The target is a short chain dehydrogenase from Kingella potus.

Target sequence: MLVIIGGSGMLFAASQTLTEHSQTQVLLCGRQQARYQAILTAFEHAEFFPFDFSQAKSYAALAEKLNQQTQPISLLAWIHSPYYPHLLKLLDEIKPLLKKAYLVKGTSSNPLPQALMNDFPLTVIQLGKHTSENRWLTHQEISQQVLEAVAGKQAV

Starting nanobody, numbered sequentially along its chain: QVQLQESGGGLVQAGGSLRLSCAASGNVSRIFAMGWYRQAPGKEREFVAGIFIFGGTDYADSVKGRFTISRDNAKNTVYLQMNSLKPEDTAVYYCAVRLTFGEFRGSTADYWGQGTQVTVSS

The predicted pose of the binder on its target:
Amino acid sequence: MLVIIGGSGMLFAASQTLTEHSQTQVLLCGRQQARYQAILTAFEHAEFFPFDFSQAKSYAALAEKLNQQTQPISLLAWIHSPYYPHLLKLLDEIKPLLKKAYLVKGTSSNPLPQALMNDFPLTVIQLGKHTSENRWLTHQEISQQVLEAVAGKQAV
Amino acid sequence: QVQLQESGGGLVQAGGSLRLSCAASGNVSRIFAMGWYRQAPGKEREFVAGIFIFGGTDYADSVKGRFTISRDNAKNTVYLQMNSLKPEDTAVYYCAVRLTFGEFRGSTADYWGQGTQVTVSS
Repeated sequence: MLVIIGGSGMLFAASQTLTEHSQTQVLLCGRQQARYQAILTAFEHAEFFPFDFSQAKSYAALAEKLNQQTQPISLLAWIHSPYYPHLLKLLDEIKPLLKKAYLVKGTSSNPLPQALMNDFPLTVIQLGKHTSENRWLTHQEISQQVLEAVAGKQAV
Repeated sequence: QVQLQESGGGLVQAGGSLRLSCAASGNVSRIFAMGWYRQAPGKEREFVAGIFIFGGTDYADSVKGRFTISRDNAKNTVYLQMNSLKPEDTAVYYCAVRLTFGEFRGSTADYWGQGTQVTVSS
């Protein structure tokens, strides 16, 4: 199962590509189902899960749903950095099933808790400015960086 | 279903060049990654180069700067331009396709070509 948190905005193109190219069920987590509607309509293996990254109870509900799975879980998260302690608790609660996690970080995000970096199969996808043009990345460029990381492309 | 047809292998002297082609047919809109692996006699099959649906490319360290992968979307064909060939590049080269997202380097392809022999003489 692939779980996507925060995939309806800057990461929408990544969410769509990952869902299209998934052989397993994809759980699209967010506050508004309508923002995922194009993906949900196009792909029968996509499911919406109501989720607010600022609410501890959303993480608890997601952990309960995920612990019903017998297959490995991969997770992609774009979460406001003050809520990283909630993500840590979720990953700890699903740890036996967790195959891989990807956390997208912006340039102004809070530091990761050490436990989040050390205790899980976590890859941090650090966003930055466009190196050759000295500007902010577009949503498409951000999604491409995420897709490269998931594809295992060697970083510089 | 995806069918792969390879061409462009052969015998070449060290320092020479070859261009491999792999034409994909069937459900080509669902391809996440295409690329090339190679297998020398008595060795394991190894990753050479890959190109992804989002336009990114990846190369094995042993071929970086000498080999270039490209794709013609209109023809659903991937090319491997091999320059500055060395005897160590002698192998059967396999076209490979991956339909699902994930790493391409780990021999995780869904479809394989029949292979084309590349022989580099000293």

Every structure and every effect on binding here is a computed prediction, not a measurement.

## Mutant 1: positions 100 and 101

Q: How should a mutant with T to S at position 100 and F to Y at position 101, both in the binder's CDR3, rank against the starting design?

A: Above it in predicted binding, so it becomes the incumbent. S100 hydrogen-bonds to target Q23, where threonine only packed. Y101 keeps phenylalanine's contacts with target L2, L18, H21, S22 and V150, including the backbone hydrogen bond to H21. Binder F52 also gains contact with target K153. The new bond may help, but neither mutation can be credited alone.

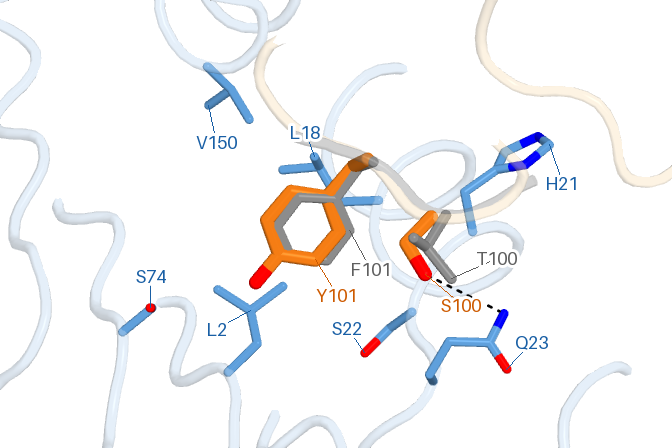
T to S at position 100 and F to Y at position 101, old side chains gray and new orange, with target residues including H21, Q23 and V150 in blue. Here and below, any dashes link polar atoms that lie close in one sampled model; a bond that most other predictions lack is treated as absent in the text.

## Mutant 2: positions 52 and 104

Q: Do F to L at position 52 in CDR2 and F to E at position 104 in CDR3 reduce affinity?

A: Yes, predicted affinity falls, and the incumbent stays. L52 trades target A151 and K153 for G152, while position 104 remains peripheral. The binder shifts, gaining contacts at target V156 and Q144 but losing T57's backbone bond to target K153 and Y101's packing against target L2 and V150. Either mutation could be responsible.

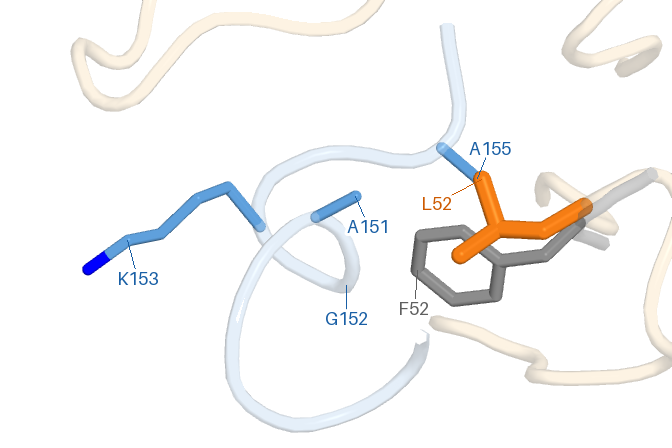
F to L at position 52, with target A151, G152, K153 and A155.

## Mutant 3: position 101

Q: Is Y to W at position 101 affinity-enhancing, affinity-reducing or neutral?

A: Affinity-enhancing, as modelled, and it is carried forward. Tryptophan keeps the backbone bond to target H21 and still lies against L2, L18, S22 and V150, while also reaching target S74 and Y102. Its larger double ring probably fills this mostly hydrophobic patch more completely.

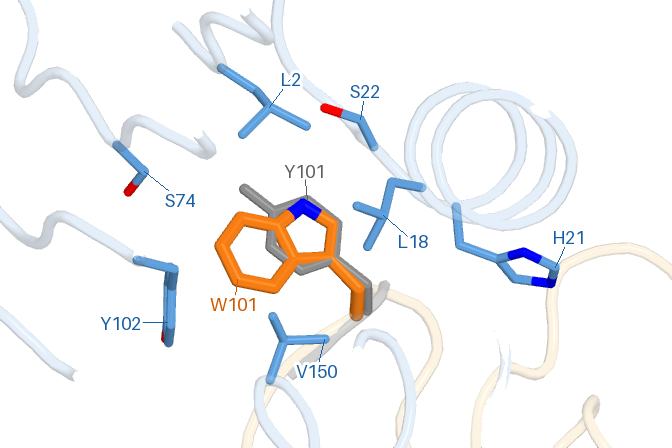
Y to W at position 101, with target L2, L18, H21, S22, S74, Y102 and V150.

## Mutant 4: positions 32 and 102

Q: Would F to Y at position 32 in CDR1 and G to Y at position 102 in CDR3 hurt binding?

A: Yes, they are predicted to hurt badly, and both are dropped. Y32 retains target H21 but loses A151. Where glycine only grazed target V150 and A151, the new tyrosine at 102 hydrogen-bonds to target Q23. The binder moves, and its W101 loses target S74 and Y102. Added bulk at either position may force that move.

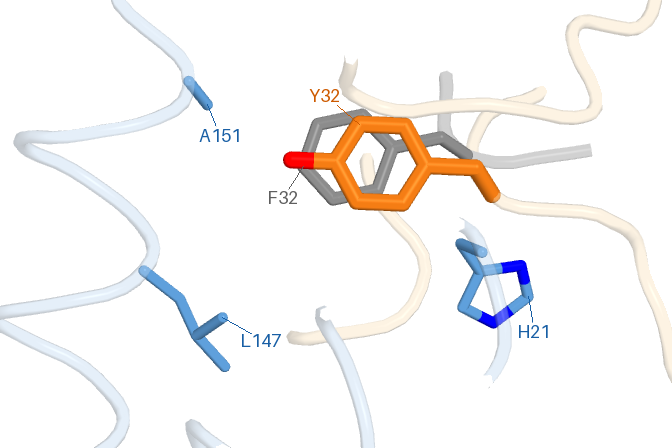
F to Y at position 32, with target H21, L147 and A151.

## Mutant 5: positions 32 and 57

Q: Do F to V at position 32 and T to I at position 57 in CDR2 improve binding?

A: No, the prediction is a large regression, and the incumbent stands. Before, F32 rests against target H21 and A151, and T57's backbone bonds to target K153. The mutant cannot be placed reliably, so its contacts are unknown. Valine may be too short to replace the ring, though the mutation at 57 could also matter.

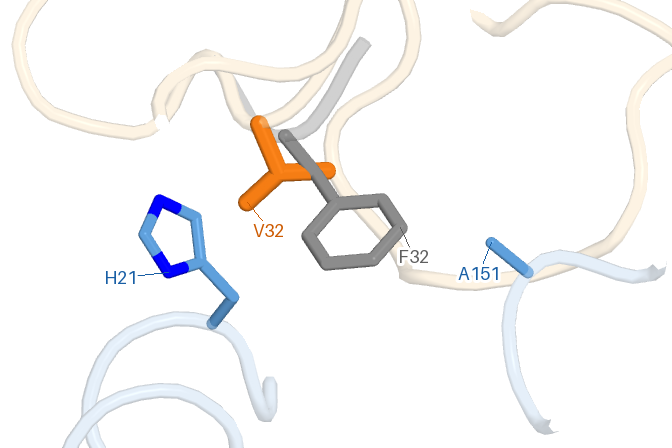
F to V at position 32, overlaid on the incumbent's pose beside target H21 and A151.

## Mutant 6: positions 53 and 56

Q: Where do I to F at position 53 and G to S at position 56, both in CDR2, place the binder relative to the incumbent?

A: Above it in computed binding, and both are kept. F53 holds isoleucine's contact with target H21 and extends to T17. S56 gains a hydrogen bond to target E148, which glycine has no side chain to offer. Binder F54 loses target A151, but broader packing, the new bond or both apparently outweigh that.

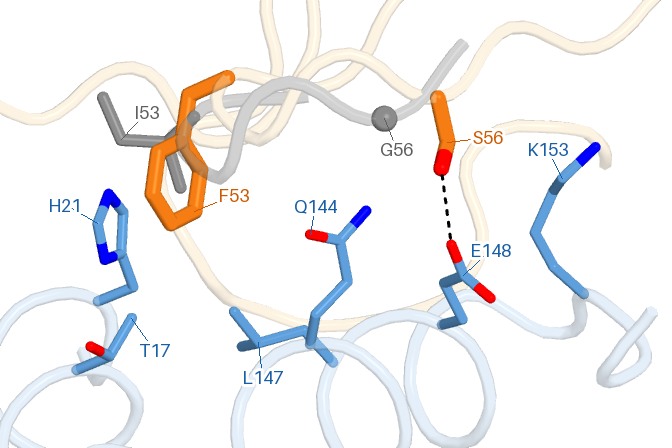
I to F at position 53 and G to S at position 56, with target residues including T17, H21 and E148.

## Mutant 7: position 105

Q: Does R to Y at position 105 in CDR3 reduce affinity?

A: Yes, it is expected to, so arginine stays. R105 has no consistent partner, and tyrosine merely brushes target K100. Yet the binder repositions toward target Q154, A155 and V156; its F52 and T57 release target K153, and its W101 loses target Y102. The local contacts do not explain the shift.

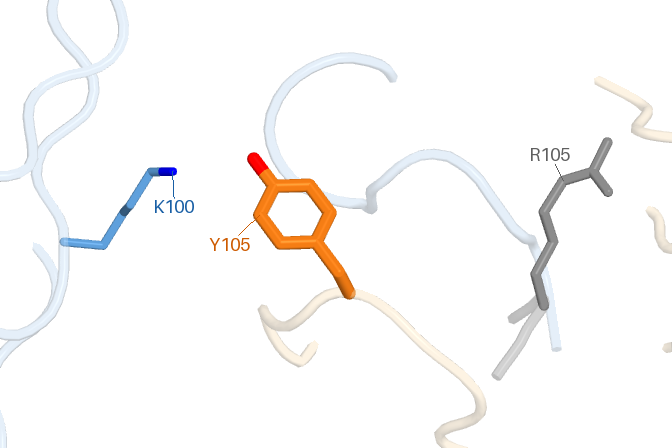
R to Y at position 105 near target K100, with the old binder overlaid on the new pose.

## Mutant 8: position 32

Q: How would you classify F to L at position 32: enhancing, reducing or neutral?

A: Strongly affinity-reducing in the prediction, and it is discarded. F32 touches target H21 and A151, whereas the leucine mutant yields no dependable complex. This lone mutation suggests that hydrophobicity is not enough: the site seems to need phenylalanine's flat shape and reach.

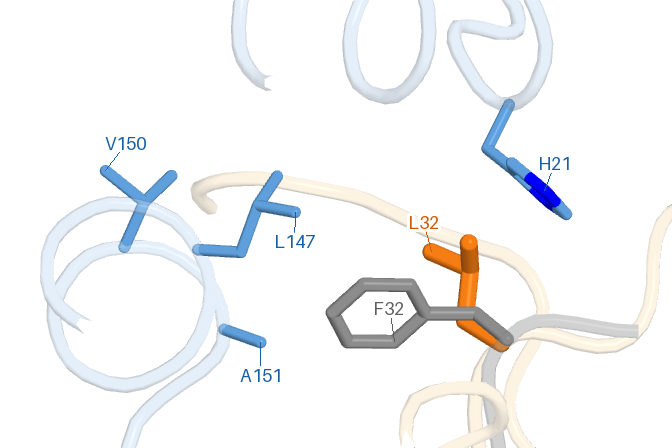
F to L at position 32, with target H21, L147, V150 and A151.

## Mutant 9: positions 32 and 102

Q: Would F to V at position 32 with G to P at position 102 hurt how the binder sticks?

A: Yes, severely, by prediction, and neither is kept. The model finds no convincing arrangement. Valine removes the ring that meets target H21 and A151, while proline restricts the backbone next to binder W101. Either could plausibly disrupt the fit.

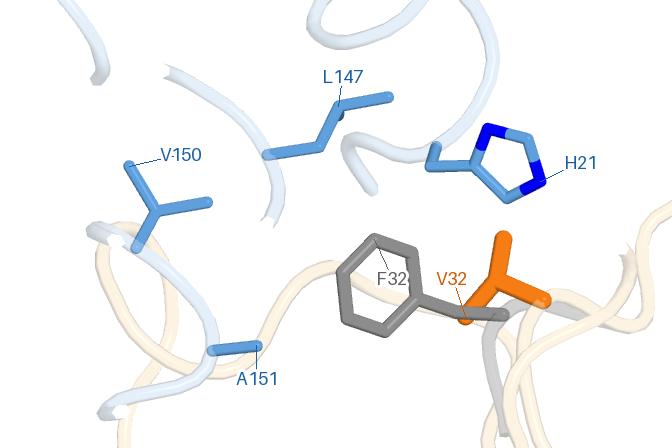
F to V at position 32, superimposed on the incumbent's pose with target H21, L147, V150 and A151.

## Mutant 10: positions 30 and 54

Q: Is R to K at position 30 in CDR1, together with F to D at position 54 in CDR2, an improvement?

A: No, modelled binding is far worse, and the incumbent remains. R30 only skims target E20, H21 and F43, while F54 lies against target L147 and E148. The mutant's placement is uncertain. Aspartate would remove hydrophobic packing and bring negative charge near E148, a likely cost, although it is not tested alone.

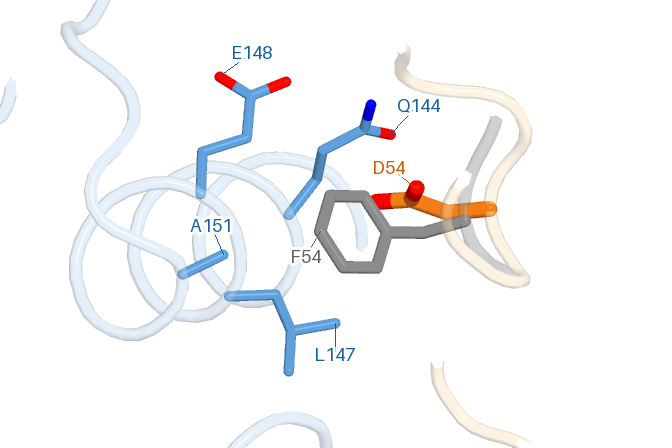
F to D at position 54, overlaid on the incumbent's pose with target Q144, L147, E148 and A151.

## Mutant 11: position 56

Q: How should S to L at position 56 rank against the incumbent?

A: About level in predicted binding, so serine stays. Leucine exchanges the hydrogen bond to target E148 for packing against K153. Binder F52 and T57 lose their hold on that lysine, and binder F32 loses target A151. The new packing may offset these losses.

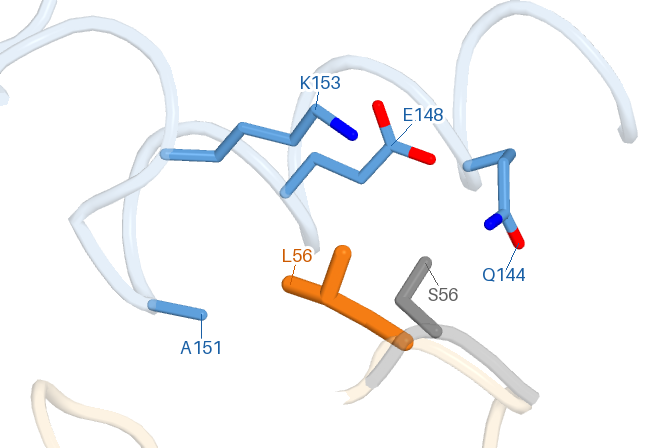
S to L at position 56, with target Q144, E148, A151 and K153.

## Mutant 12: positions 52 and 57

Q: Do F to W at position 52 and T to N at position 57 lower affinity?

A: Yes, computed affinity drops sharply, and both are rejected. W52 keeps target A151 but loses K153, while N57 preserves the backbone bond to that lysine. Binder E103 and F104 even gain backbone bonds to target V150 and A151, so the contacts do not account for so large a fall.

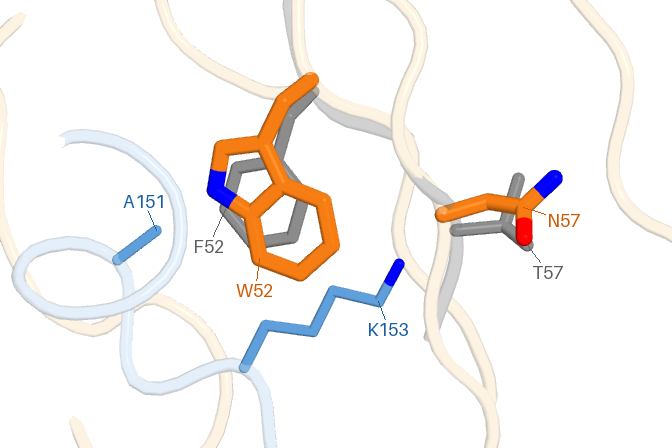
F to W at position 52 and T to N at position 57, with target A151 and K153.

## Mutant 13: position 101

Q: Does W to Y at position 101 count as enhancing, reducing or neutral?

A: Affinity-reducing, as predicted for this complex, so tryptophan is retained. Tyrosine keeps the shared contacts, including the backbone bond to target H21, but no longer reaches target S74 and Y102. This mirrors mutant 3 and supports the inference that the extra ring surface matters.

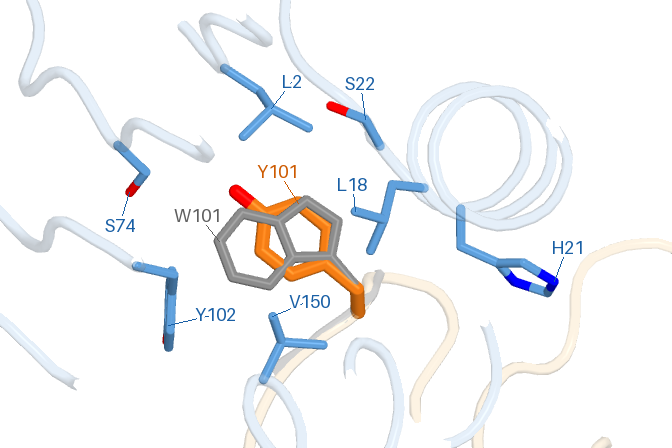
W to Y at position 101, with target residues including H21, S74 and Y102.

## Mutant 14: position 103

Q: Would E to R at position 103 in CDR3 hurt binding?

A: Yes, it is predicted to hurt greatly, and glutamate stays. E103 sits against target A151 and G152; with arginine, no trustworthy placement emerges. A longer, positive side chain may be a poor match for a surface that carries target K99 and K100.

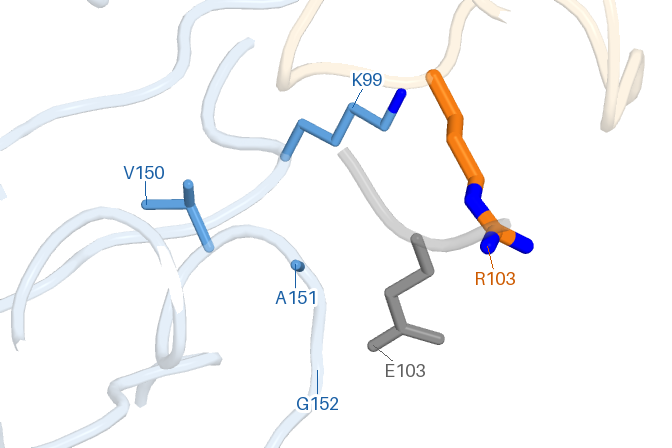
E to R at position 103, laid over the incumbent's pose with target K99, V150, A151 and G152.

## Mutant 15: position 52

Q: Does F to W at position 52, on its own, improve binding?

A: No, it is a predicted regression and is set aside. Tryptophan again touches target A151 without K153, perhaps because it is too bulky to settle against both. The loss is smaller than in mutant 12, suggesting that asparagine at 57 adds a cost there.

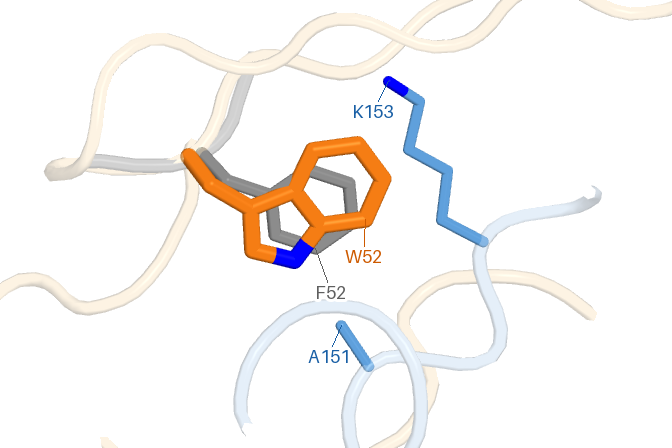
F to W at position 52, with target A151 and K153.

## Mutant 16: positions 52 and 99

Q: How does F to L at position 52, paired with L to M at position 99 in CDR3, rank against the incumbent?

A: Above it in modelled binding, making this the new incumbent. L52 keeps target A151 and trades K153 for E148. M99 makes a backbone hydrogen bond to target H21, which leucine only grazed. Binder S56 and S100 gain hydrogen bonds to target K153 and Q23, respectively, although binder F32 loses target A151 and binder F53 loses target H21. The same L52 appears in the poorer mutant 2, so its value may depend on context, or M99 may supply the gain.

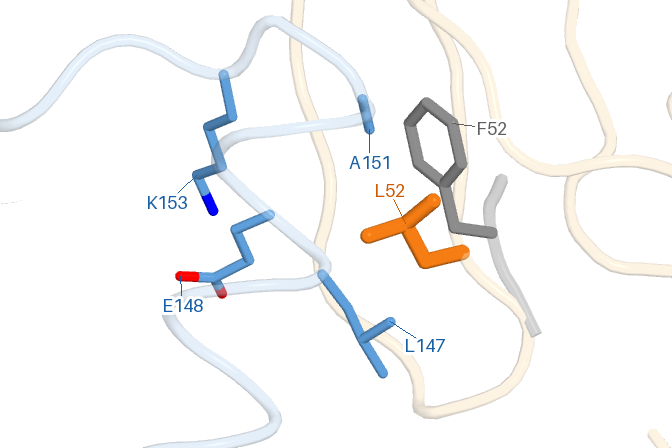
F to L at position 52, with target L147, E148, A151 and K153.

## Mutant 17: positions 101 and 102

Q: Do W to L at position 101 and G to T at position 102 reduce affinity?

A: Yes, predicted affinity falls steeply, and neither is adopted. No reliable complex is obtained. Leucine probably cannot span tryptophan's patch of target L2, L18, S22, S74, Y102 and V150, and threonine may crowd the spot where glycine passes target V150 and A151. The two effects cannot be separated.

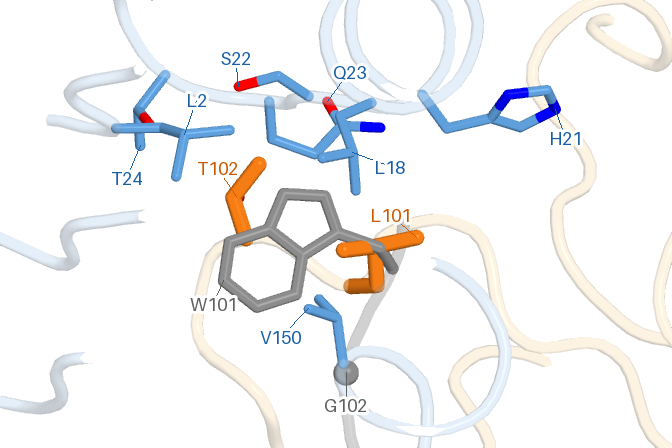
W to L at position 101 and G to T at position 102, with target residues including L2, L18, H21 and V150.

## Mutant 18: position 106

Q: Is G to S at position 106 in CDR3 enhancing, reducing or neutral?

A: Affinity-enhancing by computation, and it is kept. Neither residue makes a lasting contact with the target, so direct contacts do not explain the gain. Serine is less flexible than glycine and might steady the loop.

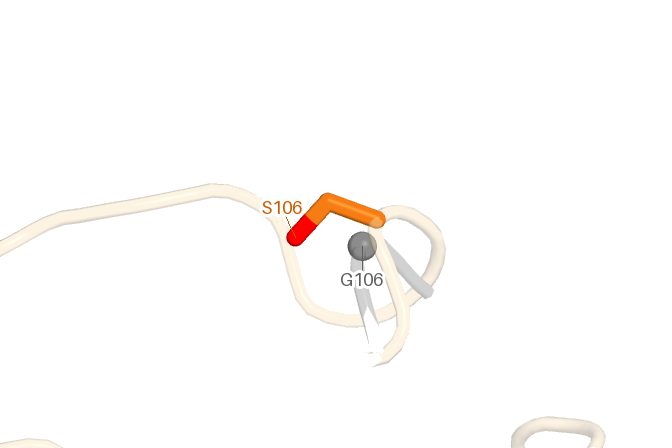
G to S at position 106, with no target residue near enough to draw.

## The resulting design

Mutant 18 is the best design overall, with far better predicted binding than the start and a confidently modelled interface. It carries the new residues L52, F53, S56, M99, S100, W101 and S106.

Final sequence: QVQLQESGGGLVQAGGSLRLSCAASGNVSRIFAMGWYRQAPGKEREFVAGILFFGSTDYADSVKGRFTISRDNAKNTVYLQMNSLKPEDTAVYYCAVRMSWGEFRSSTADYWGQGTQVTVSS

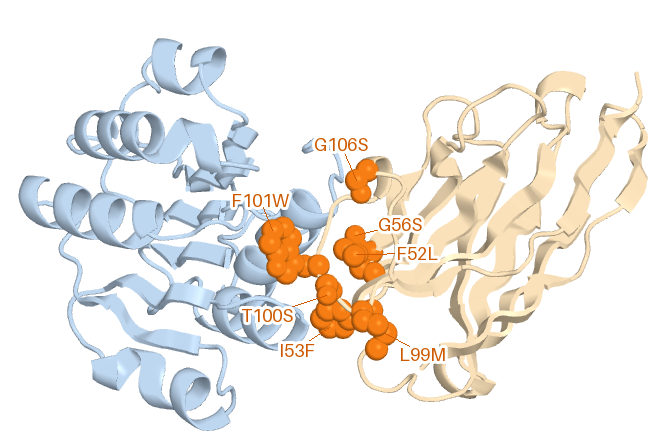
The whole final complex, target pale blue and binder pale orange, with side chains that differ from the start as orange spheres.

## What this target wants

The predictions favor two aromatic anchors on the binder. Tryptophan at 101 covers target L2, L18, S22, S74, Y102 and V150 while its backbone bonds to H21, and phenylalanine at 32 rests against that same histidine. In CDR2, the favored design sets hydrophobic L52, F53 and F54 against target helix residues T17, Q144, L147, E148 and A151, though their individual shares are unresolved.

Polar contacts surround this packing. Binder E103 forms a salt bridge with target K100 and a hydrogen bond to target Y102, and binder R30 pairs with target E20. Binder S56 bonds to target E148 and K153, although leucine is tolerated there in an earlier incumbent. Binder S100 bonds to target Q23, T57's backbone to target K153, and R105 to the backbone of target G152. Serine is preferred to glycine at 106 without any steady contact.

The predictions argue against leucine at 32, tryptophan at 52, a smaller side chain at 101, arginine at 103 and tyrosine at 105. Replacing binder G102 or T57, or putting aspartate at 54, also looks unfavorable, though that evidence comes only from paired mutations.